A binder for this site on PaaI, a phenylacetic acid degradation protein from Pseudomonadota, faces a mixed chemical problem: nonpolar side chains lie among charges of both signs, across a surface built from helices, a strand and loops.

The target sequence is MYAADACSRSLGIEVLEVRPGYARARMPVRGDFLNGHQICHGGLVFTLADSTFAFACNSYNINTVAAGCSIEFLRPVAGGDVLTAEATEQTLNGRHGIYDIRVTNRAGETVAMFRGKSTQIKGTVIPVDR

The starting design, a helical minibinder of 77 residues, is SLEEVREEIKSLLREVTSPKQRKMLRKALRSVERYIEEDEAGEMSEEEREYRIQMLIVLLMVIKYRDKQYEAEQAAQ

In silico complex, binder last:
Amino acid sequence: MYAADACSRSLGIEVLEVRPGYARARMPVRGDFLNGHQICHGGLVFTLADSTFAFACNSYNINTVAAGCSIEFLRPVAGGDVLTAEATEQTLNGRHGIYDIRVTNRAGETVAMFRGKSTQIKGTVIPVDR
Amino acid sequence: SLEEVREEIKSLLREVTSPKQRKMLRKALRSVERYIEEDEAGEMSEEEREYRIQMLIVLLMVIKYRDKQYEAEQAAQ
């Protein structure tokens, strides 16, 4: 299961809004996120996008796994910025979903675009009693 | 924390009016109470605890959204 877990928590990723097939999350860019060029590591931008993707696809309380993803890094991210990721379901066909995640900086500029492919599997995210 | 999530669920049960969402809240409450027992028994890793808390928060946000839609539909009748 490719899910936002301890990694998301330790990075300070905050869920702002979740609706069926939609999620919005935020991550402040701390100084320890920066590489030697004072730019946020691309892997951390990816982690924000991937976490937000997981929130959106698991919003139906059906266990869902990532089947694949791609990311385009469009703009460098400076320390002290705040990144916002917005996940929007493009399709959910049977158990297969496609989600687009746009990552924007504090100025509203797009810094990354992420596409996730999801597959719903057996069970619920929050198991309820038998 | 799991205890904070439990209190949020109890608070929502006092506010939420949709029967379907109230049913989901009661199910979520039973799950979080079970999680707390597992945590106190040392049966839950830190990673597992954080994942469950995060997913509960996600689920509660969906419940609130759906109840808001239900209330809007009731007001329009």

All structures and outcomes here are computed from models of the interface, not measured. Each mutant is compared with the parent sequence, meaning the best design up to that point. Target residues are always identified as such, and all others belong to the binder.

S31→D is predicted to weaken binding greatly. In the parent sequence, S31 on helix 2 hydrogen-bonds to the backbone of target P127, whereas the mutant cannot be placed reliably on the target. Aspartate replaces a hydroxyl donor with a negative charge, probably a poor match for a backbone carbonyl. Serine stays.

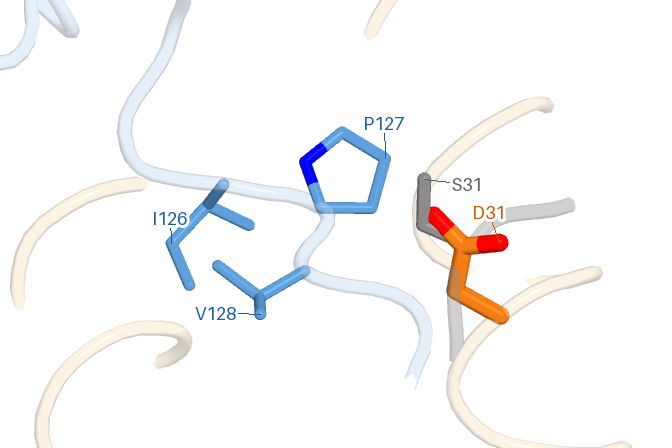
S31→D beside target I126, P127 and V128, with the old side chain in gray, the new one in orange and target residues in blue. The close-ups each come from a single predicted structure, whose polar contacts are dashed; only those that persist from model to model count as bonds in the text.

Q54→H is expected to hurt and is not kept. Both side chains reach from helix 3 to target F55. The mutant gains contacts from A28 to target I126 and from M55 to target N58, but S31 loses its hydrogen bond to the target backbone, which may outweigh them.

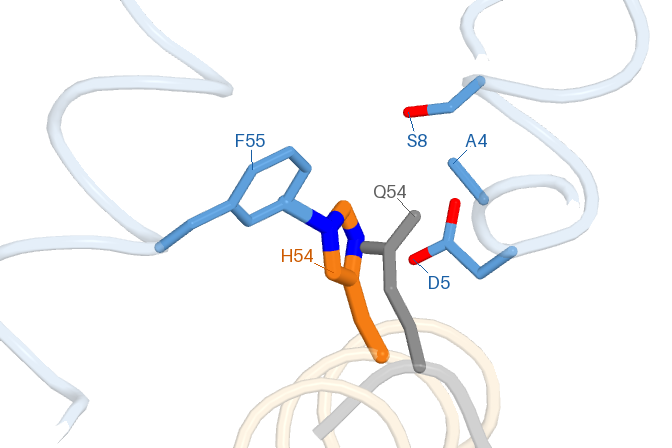
Q54→H with target D5, S8 and F55.

L56→F + M61→H gives a predicted gain and becomes the parent sequence. On helix 3, the larger F56 still rests against target I126. H61 keeps target V15 and V18 but gives up methionine's contacts with target L16 and E17. Nearby, I53 and Q54 now reach target R9, and Q54 hydrogen-bonds to target S8. The helix may sit better as a whole, although neither mutation can be credited alone.

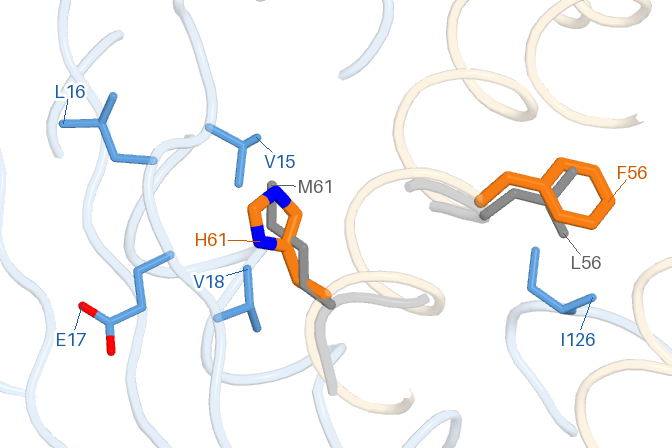
L56→F + M61→H with target V15 through V18 and I126.

M55→Y + H61→L is predicted to be severely damaging and is discarded. No dependable bound arrangement emerges. M55 normally lies among target F55, N58 and V125, where a rigid tyrosine ring may not fit, but the replacement of H61 against the target strand could also contribute.

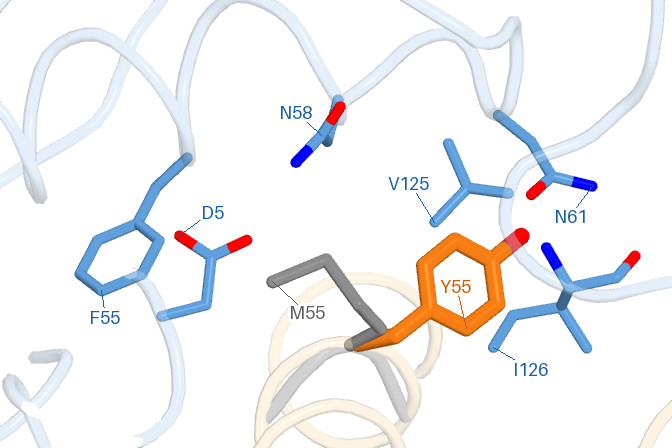
M55→Y, laid onto the earlier design's pose, among target F55, N58, N61 and V125.

The mutant K27→R + Q54→M is predicted to bind better, and both mutations are carried forward. On helix 2, K27 simply lies against target V128. Arginine keeps that contact and adds hydrogen bonds to target T124 and the backbone of target I126, a role suited to its donor-rich guanidinium group. M54 trades the hydrogen bond to target S8 for packing against it, while retaining target R9 and F55. L59 also gains contacts, so the benefit may have several sources.

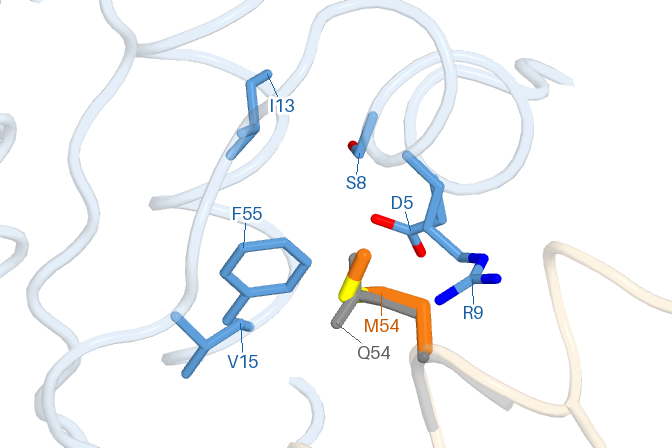
Q54→M with target S8, R9 and F55.

E47→D is predicted to be tolerated, with essentially no change. Glutamate on helix 3 only grazes target A6, and aspartate makes fuller contact. That small patch apparently adds little, and E47 remains.

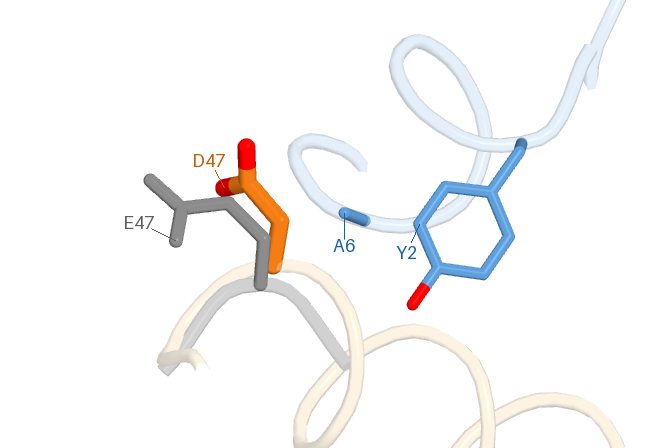
E47→D near target Y2 and A6.

Y65→W is predicted to strengthen binding and enters the parent sequence. Either ring, late in helix 3, lies against target R19 and P20. With the partners unchanged, the likely explanation is that the broader indole covers the proline ring and arginine side chain more fully.

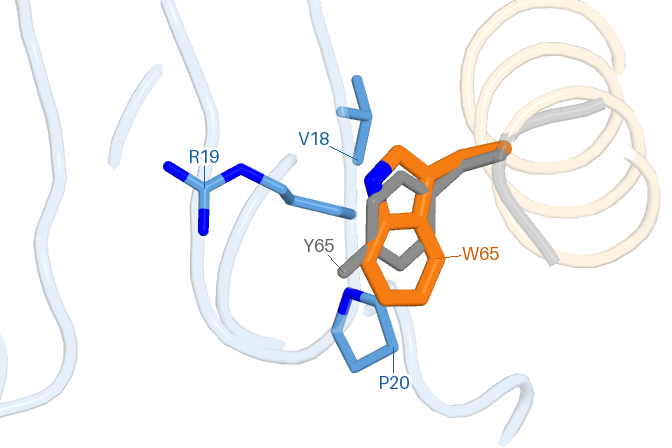
Y65→W with target V18, R19 and P20.

R66→E leaves predicted binding about the same and is not adopted. Both side chains merely brush target P20, so this position seems too peripheral for a charge reversal to matter.

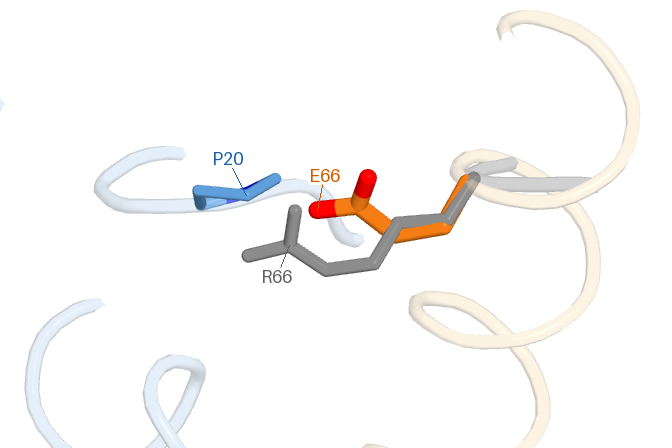
R66→E near target P20.

R52→Y + W65→D brings a large predicted loss, leaving the parent sequence in place. Position 52 gives up only marginal contact with target Y2 and V125. D65 still touches target R19, but it leaves target P20 and puts a negative charge near target E17. R27 also loses its hydrogen bonds to the target, and new contacts from Y51 and M54 do not compensate. Lost ring packing and repulsion at position 65 are plausible causes, though that mutation is not tested alone.

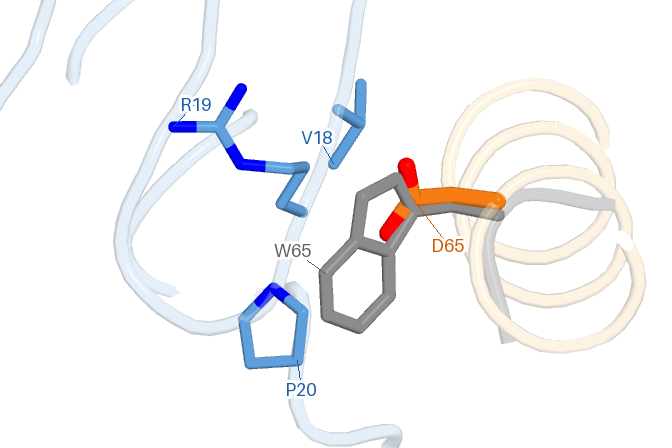
W65→D with target V18, R19 and P20.

The mutant R30→S + E50→R is predicted to bind worse and is set aside. In the parent sequence, R30 on helix 2 forms a salt bridge with target D129, as does E50 on helix 3 with target R9. S30 makes no lasting contact, R50 retains only target A6, and the R27 hydrogen bonds disappear. The loss of complementary charges probably contributes.

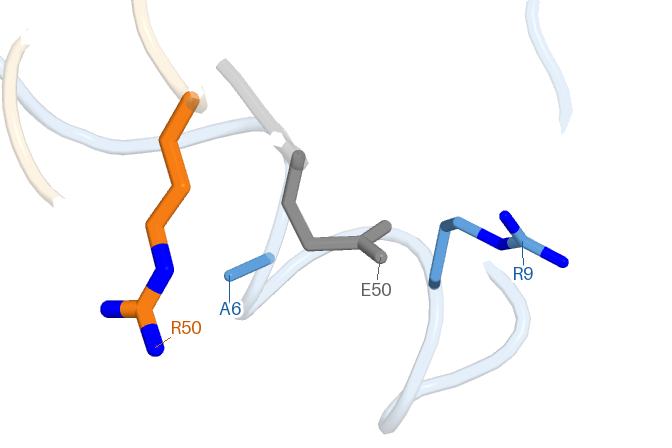
E50→R with target A6 and R9.

R27→W + E50→V is expected to hurt, so neither mutation is retained. Tryptophan still touches target V128 but reproduces none of arginine's hydrogen bonds to target T124 and the backbone of target I126 and P127. V50 contacts target D5 and A6, but the salt bridge to target R9 is gone, as is the contact of I53 with that residue. Nonpolar contact appears to be a poor substitute for these polar interactions.

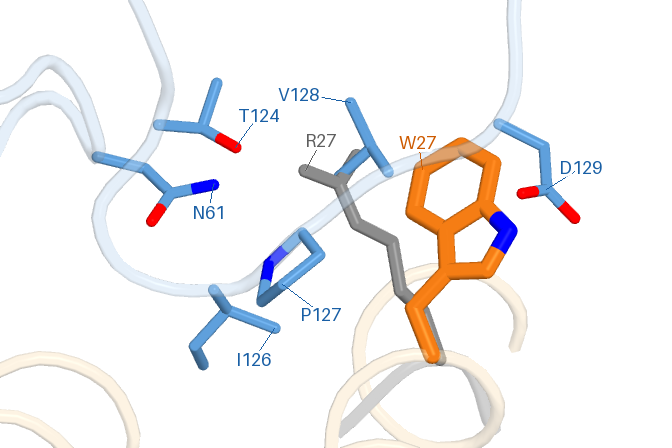
R27→W with target T124, I126, P127 and V128.

For K20→R + H61→K the result is a predicted loss, and the parent sequence stands. Position 20 on helix 2 has no consistent target partner before or after. K61 keeps target V15 and V18 and adds target L16, yet the distant R27 loses its hydrogen bonds. The local contacts do not explain this outcome.

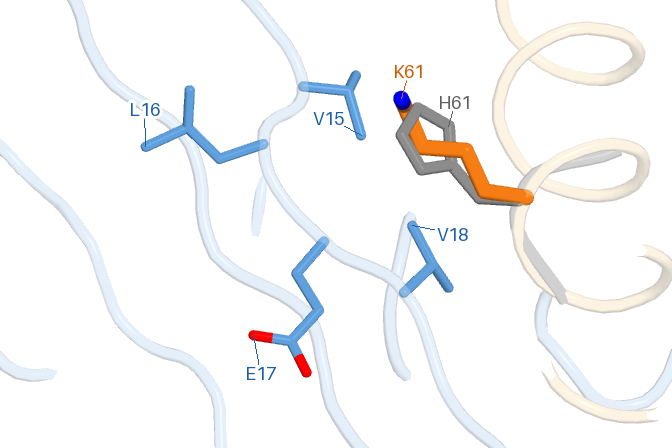
H61→K with target V15 through V18.

S31→A + L59→I is predicted to be advantageous and is carried forward. By this stage S31 only skims target I126 and P127, so it has no interface hydrogen bond to lose. Alanine settles against target P127, and Y35 joins it there, while A28 leaves target I126. On helix 3, I59 retains target N61, V125 and I126 but loses target S59. A methyl group plausibly suits the proline better than a hydroxyl or the earlier carboxylate, although isoleucine may share the credit.

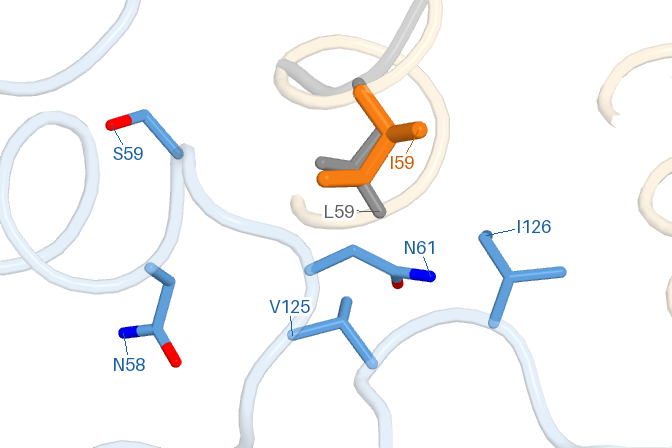
L59→I with target S59, N61, V125 and I126.

R34→K + V62→I is predicted to weaken binding and is dropped. On helix 2, lysine loses the faint contact of R34 with target P127, V128 and D129, and Y35 parts from target P127. I62 has the same partners as valine, namely target V18, R19, P20 and S59. Either crowding by its extra carbon or a looser hold on the target loop could be responsible.

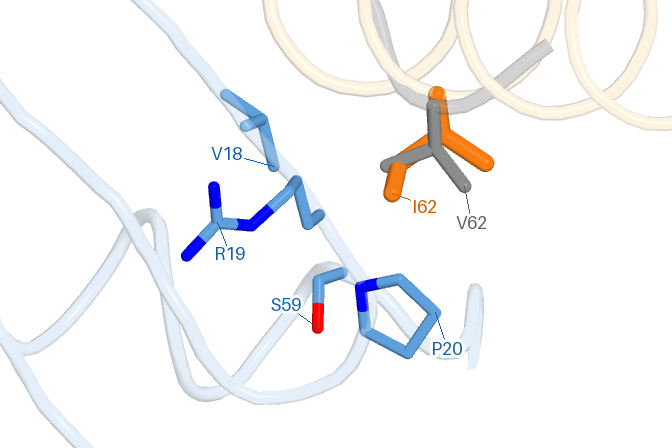
V62→I with target V18, R19, P20 and S59.

A predicted loss follows from R30→A + M54→E, which is not kept. Alanine removes the salt bridge to target D129. E54 still touches target F55 but leaves target S8 and R9, bringing its carboxylate near target D5, where repulsion is likely. R27 also loses its hydrogen bonds to target T124 and I126. Both mutations appear to worsen the charge match.

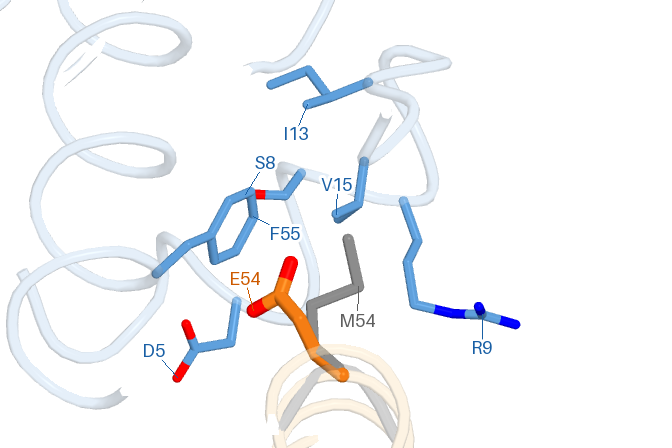
M54→E with target D5, S8, R9 and F55.

The mutant R27→I + V58→D is predicted to bind far worse and is rejected. Its position on the target is too uncertain for new contacts to be assigned. Isoleucine cannot supply arginine's side-chain hydrogen bonds, and aspartate would put a charge where V58, in helix 3, meets the nonpolar target V18 and F55. Either could disrupt the complex.

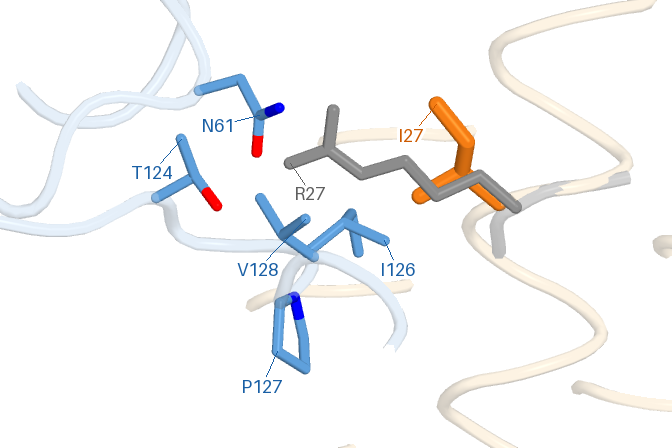
R27→I, laid onto the earlier design's pose, with target T124, I126, P127 and V128.

The best design overall carries K27→R + S31→A + Q54→M + L56→F + L59→I + M61→H + Y65→W. It is predicted to bind far better than the starting design, with a confidently modelled interface.

Its sequence is SLEEVREEIKSLLREVTSPKQRKMLRRALRAVERYIEEDEAGEMSEEEREYRIMMFIVILHVIKWRDKQYEAEQAAQ

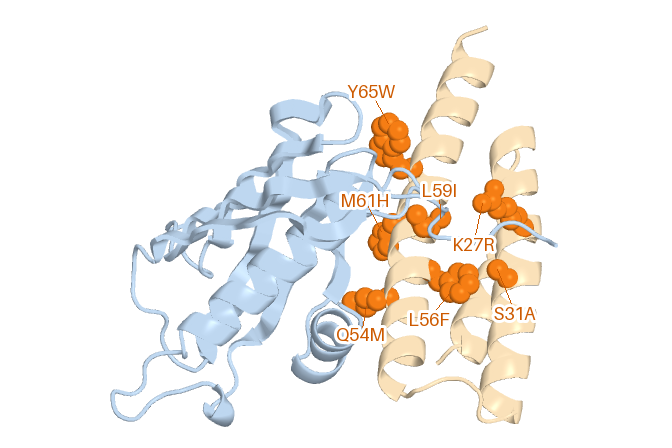
The final complex, with the target in pale blue, the binder in pale orange and side chains that differ from the start as orange spheres.

The predictions favor a largely nonpolar face on helix 3. M54, M55 and V58 gather around target F55, while F56 and I59 cover target I126. Along the target strand, H61 meets target V15 and V18, and a compact V62 and a broad aromatic W65 cover target R19 and P20. Of the retained mutations, only Y65→W is tested alone, so the others are supported as pairs.

Around this face, the models favor arginine at position 27 to hydrogen-bond with the target loop from T124 to P127, a small uncharged residue at 31 against target P127, and complementary charges at R30 and E50 for target D129 and R9. Positions 47 and 66 tolerate the mutations tried. The predictions argue against an acidic residue at 31 and, on the less direct evidence of paired mutations, against acidic residues at 54, 58 or 65, a bulky ring at 55, and removal of the flanking salt bridges or the R27 hydrogen bonds.